# Reading a nanobody interface on a MarR-type domain, mutation by mutation

The starting design is a 119-residue nanobody posed against an HTH marR-type domain-containing protein from Bdellovibrio. It sits across several of the target's helices, using all three CDR loops and part of its framework. Both the structures and the outcomes below are computed, not measured, so experiments could tell a different story about binding.

Target sequence: MSNEIPESLRLFLRRNINSVSLLDVLFLLKRGAPQTWSPEELSVEMRTNKSYAASQLAELQALNLIHLDGTKYIYDPSPQDREMIEALESLYNSRRSTVINFIYSQPIDSIRDFADAFKIKKD
Starting design: QVQLVESGGGLVQAGGSLRLSCTASGRGSSIGDMAWFRQAPGKEREFLATVLWFNGNTYYMDSVKGRFTISRDKGKNTVYLQMDSLKPEDTAVYYCTAYDISGGGRYYWGQGTQVTVSS

Here is the predicted structure of the unmutated complex.
């Protein structure tokens, strides 16, 4: 049964969270709020390279979950997204494998994946 | 585009061990995470374990924790699943998946490798 994740959280995940790596970055920034992060600082914390850290920050910014405060990023989702992220973090802490499995188990065998159906519009 | 080639499956007696490998070809520097799944006859595909590519952090299903170990070799673009203390209920087709972060990100899947554990 897919009812273990509420429909609103399923839609939030499908629209915004396309990998386990992005979810980890989102929660890192949330837990550190109001701390700001440069790509360099994030790369050290994640033990990754700066280019990869920058790409993850850019993706979260494009989703309006973080924003630039000067030259660094800060966690600042809309009130509605904040509520979703709080609920998702609670579920992630209590049912981690369920959340990870959902991210991995989304449909993958079509020319147009689920993310394209919600994020990319023709013309 | 990423192609995944799994190997290491086969027939093994209960209590035995197998090591699965999955090599990603193509854009190895764009991998964000890799994971293993399995599907037994008549059952849904089951997540087993994942490794985040750059920092090596791992996550496991409770059913395999302590018996299975996921690891990666970044230089070979390869993820491994060491399976110890195998049981007949571990019999399944094992699938590798990888997240390619280039071009908006997409998961790619291997064709699967059969693991059969005899009693």
């Amino acid at each position: 049964m897919s009812n273990e994740i509420p429909e609103s959280l399923r839609l939030f995940l499908r629209r915004n969270i396309n990998s386990v790596s992005l979810l980890d970055v989102l929660f890192l920034l949330k837990r550190g709020a109001p701390q700001t992060w440069s790509p360099e600082e994030l790369s050290v914390e994640m033990r990754t390279n700066k280019s990869y850290a920058a790409s993850q920050l850019a993706e979260l910014q494009a989703l309006n979950l973080i924003h630039l405060d000067g030259t660094k990023y800060i966690y600042d989702p809309s009130p509605q997204d904040r509520e979703m992220i709080e609920a998702l973090e609670s579920l992630y802490n209590s049912r981690r494998s369920t959340v990870i499995n959902f991210i991995y188990s989304q449909p993958i065998d079509s020319i147009r994946d689920f993310a394209d159906a919600f994020k990319i519009k023709k013309d | 585009q990423v192609q995944l080639v799994e190997s290491g499956g086969g027939l093994v007696q209960a209590g035995g061990s197998l090591r699965l490998s999955c090599t990603a070809s193509g854009r190895g520097s764009s991998i964000g995470d890799m994971a293993w799944f399995r599907q037994a006859p008549g059952k849904e595909r089951e997540f087993l374990a994942t490794v985040l590519w750059f920092n090596g952090n791992t996550y496991y299903m409770d059913s395999v924790k302590g018996r299975f170990t996921i690891s990666r070799d970044k230089g070979k673009n390869t993820v491994y699943l060491q399976m110890d203390s195998l049981k007949p209920e571990d019999t399944a087709v094992y699938y590798c998946t990888a997240y390619d972060i280039s071009g908006g990100g997409r998961y790619y899947w291997g064709q699967g490798t059969q693991v059969t554990v005899s009693s």

Numbering is sequential along each chain. In the starting pose, the binder's D33, A35, F37, F47, T50, T97 and Y107 all gather around the target's Y104. In CDR2, L52 packs against target V20 and D24, F54 against Y52, and Y59 against R96 and I100. In CDR3, Y99 reaches N18 and S19, while I101 rests on Y52. Each trial below alters the incumbent, meaning the best design so far, which at first is this one.

## Around target Y104: the CDR3 base and CDR1

The first trial is Y107M. Y107 sits near the end of CDR3, where its ring packs on target Y104. In terms of binding, Y107M is predicted to be neither a gain nor a loss relative to the incumbent, which stays in place. M107 only grazes Y104, and contacts from A35 and T50 to that residue disappear. In exchange, D33's side chain hydrogen-bonds to the backbone of V20 and S21, and Y59 reaches V20. Those gains may offset the losses.

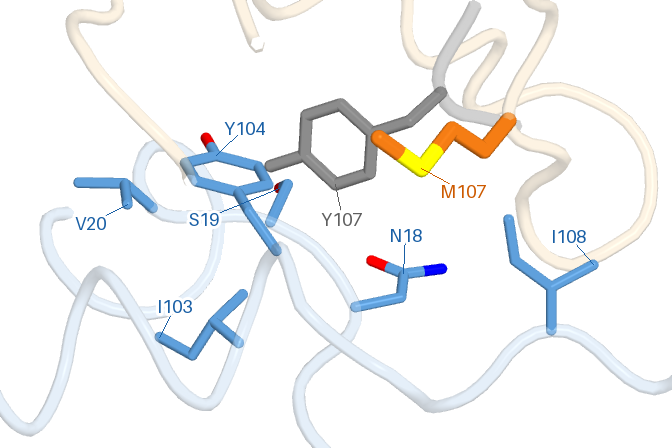
Y107M in close-up, with the old side chain in gray, the new one in orange and target residues including N18, V20 and Y104 in blue. Here and below, any dashes link polar atoms that lie close in one sampled model; the text follows the consensus of the predictions, so the two can differ.

The next trial is D33W, in CDR1. D33 is a small acid that hydrogen-bonds to target Y104. When D33W is introduced into the incumbent, predicted binding declines, so the mutation is dropped. The model doesn't settle on a dependable pose for W33, so there are no contacts to interpret. A likely reason is that tryptophan is much larger and lacks the acid's charge.

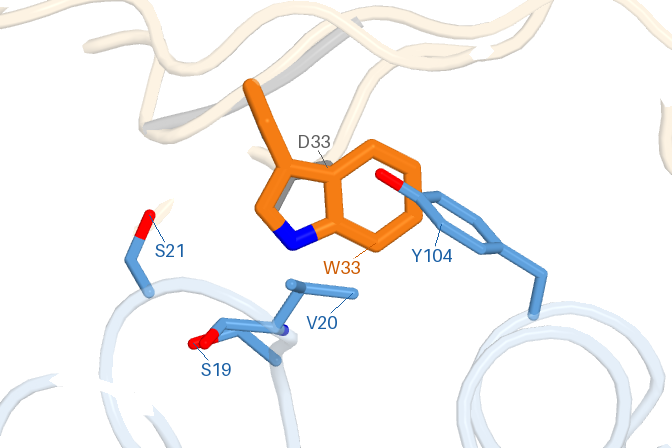
D33W laid onto the earlier design's pose, near target residues S19, V20, S21 and Y104.

Now two mutations arrive together: L52A in CDR2 and Y107F in CDR3. L52 packs on V20 and D24, and Y107 on Y104. The binder with both should bind the target less avidly than the incumbent, according to the prediction, and the incumbent stays. Again no reliable pose emerges. L52A removes greasy surface while Y107F keeps the ring, which makes the alanine a plausible culprit, but this trial can't separate the two.

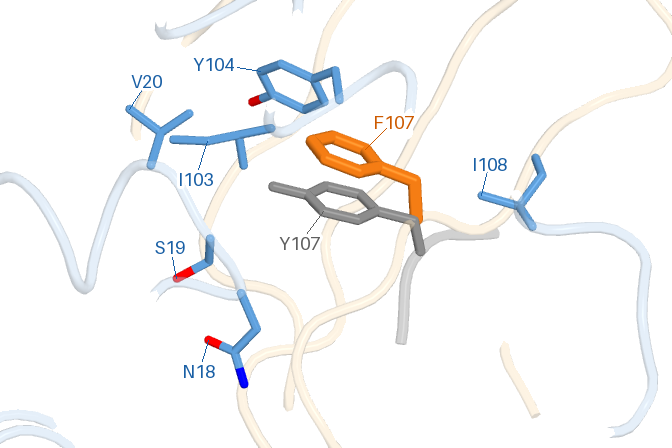
Y107F laid onto the earlier design's pose, with target residues including N18, V20 and Y104.

D33Y returns to CDR1, replacing the same Y104-bonding aspartate with a tyrosine. Here's the takeaway for D33Y: binding is predicted to deteriorate, and the incumbent is kept. The pose is too uncertain to read contacts from. Unlike tryptophan, tyrosine carries a hydroxyl, yet it fares no better than a loss here, which fits the idea that this spot suits something small and acidic.

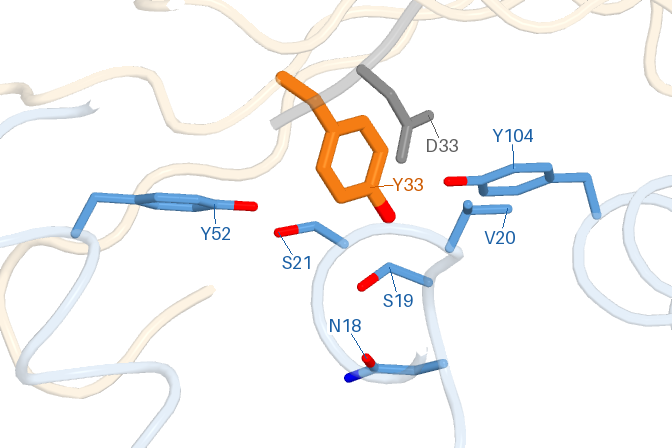
D33Y in close-up, with target residues including S19, S21, Y52 and Y104.

## The CDR2 edge and the CDR3 base

This trial pairs N55R with Y59I, both in CDR2. N55 makes only slight contact with target R47, while Y59 lays its ring against R96 and I100. With N55R and Y59I, the binder likely ranks below the incumbent, which is retained. The predicted pose is not trustworthy, and the blame can't be divided. Either change could plausibly hurt: R55 brings a positive charge near R47, and I59 gives up an aromatic ring.

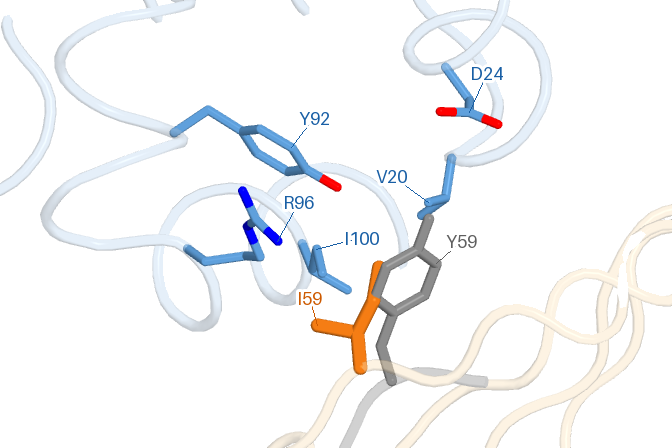
Y59I in close-up, with target residues including V20, R96 and I100.

Y107L tests another side chain at the CDR3 base, where Y107 packs on Y104. Y107L appears inconsequential for predicted binding, and the incumbent stays. The binder shifts in its pose, and L107 makes only light contact with Y104. A35's packing and T50's hydrogen bond to Y104 go, as does G32's backbone hydrogen bond to S21. D33 now bonds to the backbone of S21, and W53 packs on Y52. As with methionine, new contacts elsewhere may compensate.

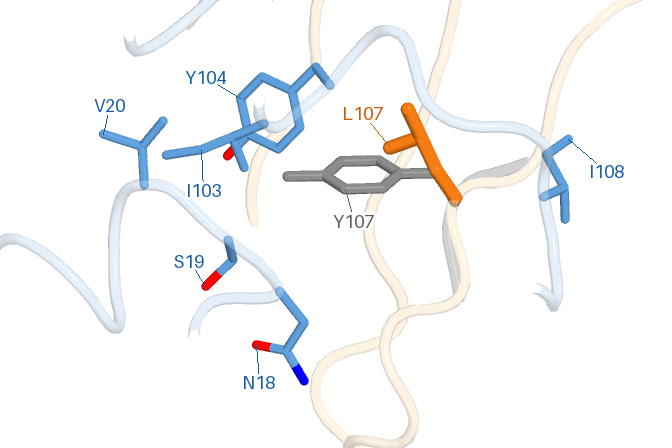
Y107L in close-up, with target residues including N18, V20 and Y104.

## The CDR3 tip and its neighbors

Two mutations come together here: G32A in CDR1 and I101P in CDR3. G32's backbone hydrogen-bonds to target S21, and I101 packs on Y52. In terms of predicted binding, the pair is neither a gain nor a loss relative to the incumbent, so neither is carried forward. A32 keeps the backbone bond and adds packing on Y52, where P101 also still sits. With the local contacts so well preserved, a level result is unsurprising.

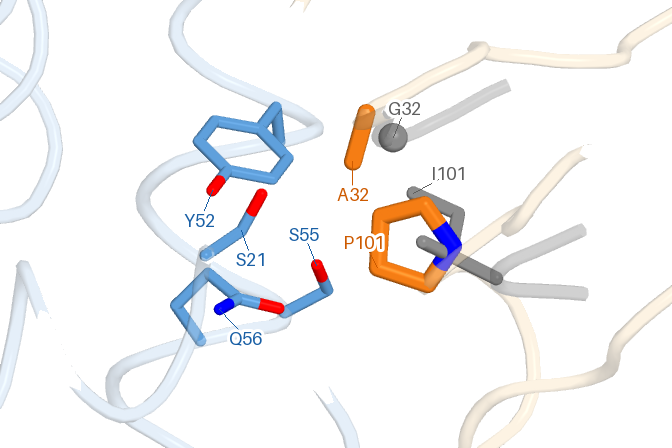
G32A and I101P in close-up, with target residues S21, Y52, S55 and Q56.

Y59K is next, accompanied by Y107L. Y59 packs on R96 and I100, and Y107 on Y104. When Y59K and Y107L are introduced into the incumbent, predicted binding declines, and both are set aside. No pose can be relied on. Since Y107L alone left the prediction level, suspicion falls on Y59K, which trades a ring for a positive charge close to R96.

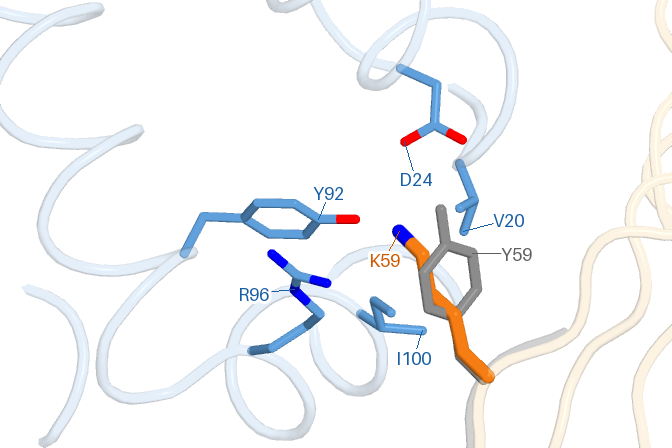
Y59K laid onto the earlier design's pose, with target residues including D24, R96 and I100.

I101P is then made alone, with G32 left as glycine. I101 packs on target Y52. The binder with I101P should bind the target more avidly than the incumbent, by the model's estimate, and it becomes the new incumbent. The pose shifts: P101 packs on both Y52 and S55, W53 packs on T48 and Y52, and D33 bonds to the backbone of S21. G32's bond to S21 and D33's to Y104 are lost. Proline's rigidity may help hold the loop against this patch. The earlier level result also suggests that G32A cancels the benefit.

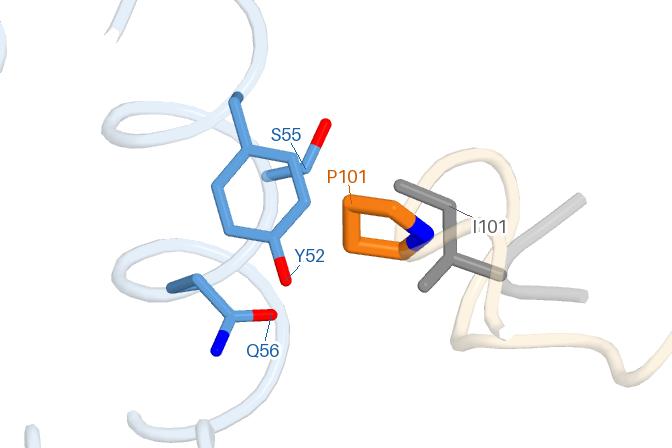
I101P in close-up, with target residues Y52, S55 and Q56.

## The CDR2 face

T50V starts from the P101 design. T50 both packs on target Y104 and hydrogen-bonds to it. Here's the takeaway for T50V: predicted binding holds steady, and the incumbent remains. V50 still packs on Y104 but loses the hydrogen bond. In a shifted pose, D33 packs on and bonds to Y104, while W53 leaves T48 and Y52. Valine is close to threonine in size, so the fit probably survives, with D33 perhaps covering for the missing bond.

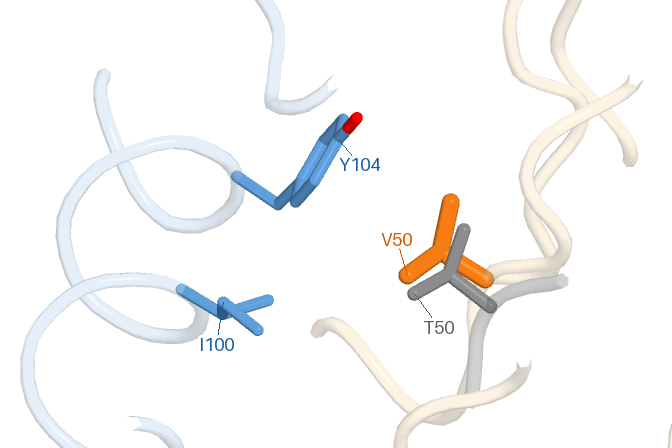
T50V in close-up, with target residues I100 and Y104.

F54Y adds a hydroxyl to a CDR2 ring that, in the current pose, packs on target M46. With F54Y, the binder likely ranks above the incumbent, and the mutation is carried forward. Y54 packs on S21 and M46 and hydrogen-bonds to D24, although W53 loses its contacts with T48 and Y52. The probable advantage is that tyrosine keeps the aromatic surface while offering D24 a polar partner.

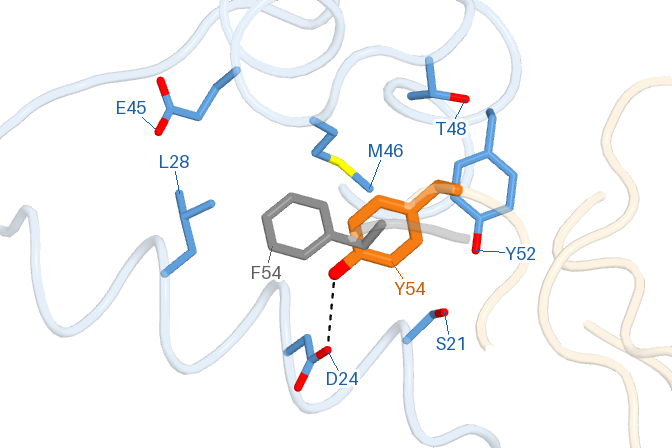
F54Y in close-up, with target residues including S21, D24, M46 and Y52.

## The CDR3 glycine-rich stretch

S102A trims a hydroxyl next to P101, at a residue that makes only marginal contact with target S55. S102A appears inconsequential for predicted binding, so the incumbent stands. The pose moves somewhat, but A102 touches S55 just as lightly. There was little interaction here to lose.

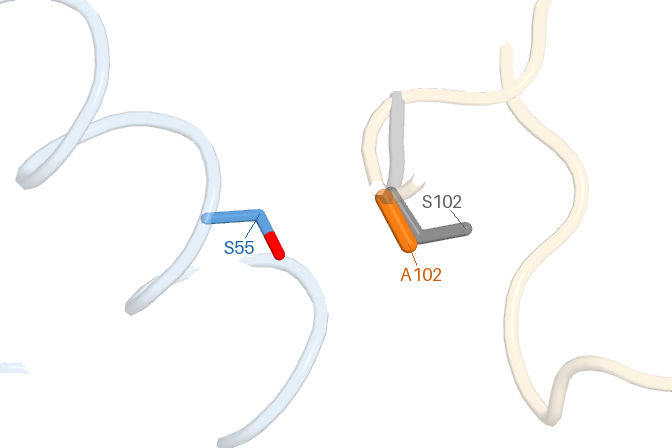
S102A in close-up, with target residue S55.

G103Y puts a large aromatic side chain one position further on, where G103 has no lasting contact with the target. In terms of binding, G103Y is predicted to be neither an improvement nor a setback relative to the incumbent, which is kept. Despite its size and a shift in pose, Y103 finds no stable target contact either, which fits the flat result.

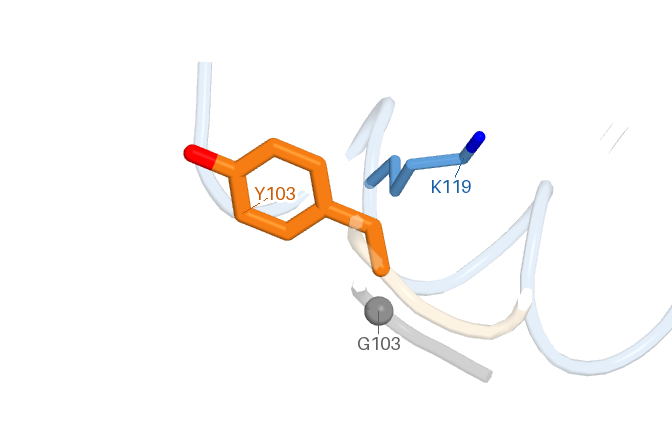
G103Y in close-up, with target residue K119.

## Back to the CDR1 acid and the CDR2 floor

D33E keeps the charge and lengthens the side chain. In the incumbent, D33 packs on target S21, bonds to its side chain, and bonds to the backbone of V20 and S21. When D33E is introduced into the incumbent, predicted binding declines sharply, and D33 stays. Yet E33 retains those hydrogen bonds and adds one to Y104, so its own contacts don't explain the drop. Y54 does lose its packing on S21 and M46, perhaps because the longer acid disturbs the fit nearby.

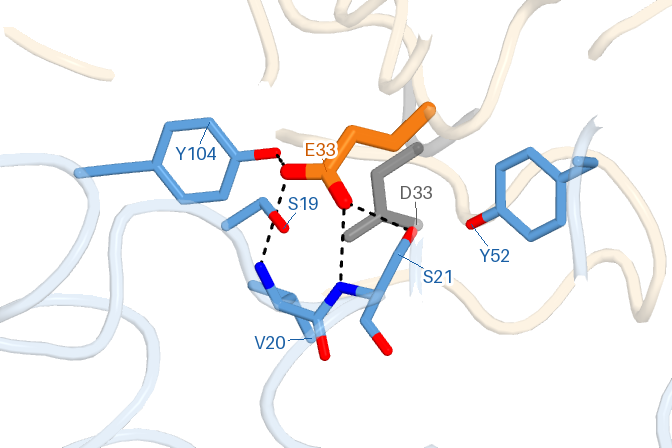
D33E in close-up, with target residues including S19, V20, S21 and Y104.

T50W replaces the threonine that packs on and bonds to Y104 with the largest natural side chain. The binder with T50W should bind the target far less avidly than the incumbent, the model suggests, and the mutation is rejected. It yields no pose worth interpreting. Valine was tolerated here, so sheer bulk is the likeliest problem.

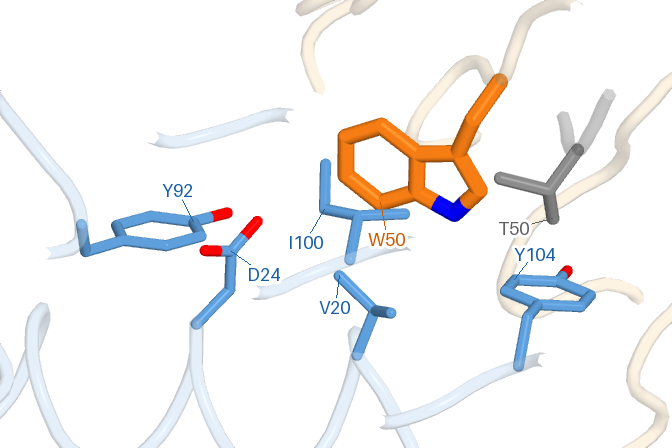
T50W in close-up, with target residues including V20, I100 and Y104.

## The framework edge of CDR1 and the CDR3 base

This trial combines A35P, at the end of CDR1, with G105P in CDR3. A35 packs on target Y104, whereas G105 has no steady contact with the target. Here's the takeaway for A35P and G105P: binding is predicted to improve, and both are carried forward. P35 still packs on Y104, and P105 gains packing on E59. D33 also picks up contacts with S19, V20 and Y104. Two prolines may stiffen the binding surface, but their contributions can't be told apart.

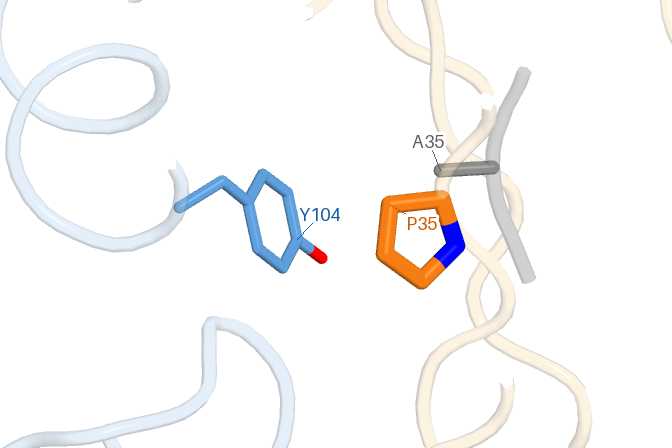
A35P in close-up, with target residue Y104.

## The design that stands at the end

The overall best is this last design, which carries A35P, F54Y, I101P and G105P. It is predicted to rank far better than the starting point, with a confidently modelled interface.

Final design: QVQLVESGGGLVQAGGSLRLSCTASGRGSSIGDMPWFRQAPGKEREFLATVLWYNGNTYYMDSVKGRFTISRDKGKNTVYLQMDSLKPEDTAVYYCTAYDPSGGPRYYWGQGTQVTVSS

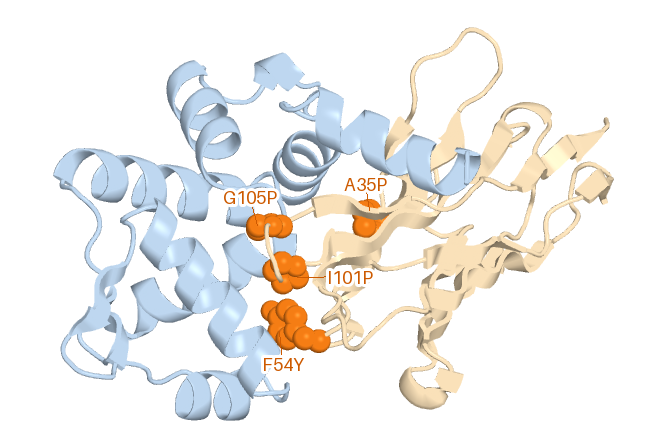
The whole final complex, with the target in pale blue, the binder in pale orange and the side chains that differ from the start as orange spheres.

## What this target wants from a binder

The predictions favor a compact acid at position 33, facing V20, S21 and Y104: tryptophan, tyrosine and even glutamate all lose ground. Position 50, against Y104, wants a small side chain. Valine does as well as threonine, so the hydrogen bond seems dispensable, but tryptophan is far too much.

Along CDR2, tyrosine at 54 suits the mix of M46, S21 and acidic D24. Tyrosine at 59 looks worth keeping beside R96 and I100, and lysine there is best avoided. Leucine at 52 probably matters too, though its only test was tied to another mutation.

In CDR3, proline at 101 fits the Y52 and S55 patch, preferably with glycine kept at 32. Position 107 tolerates methionine or leucine in place of tyrosine, without gaining from either. Positions 102 and 103 offer little leverage in the changes tried. Prolines at 35 and 105 are favored as a pair, and which of them matters more remains open.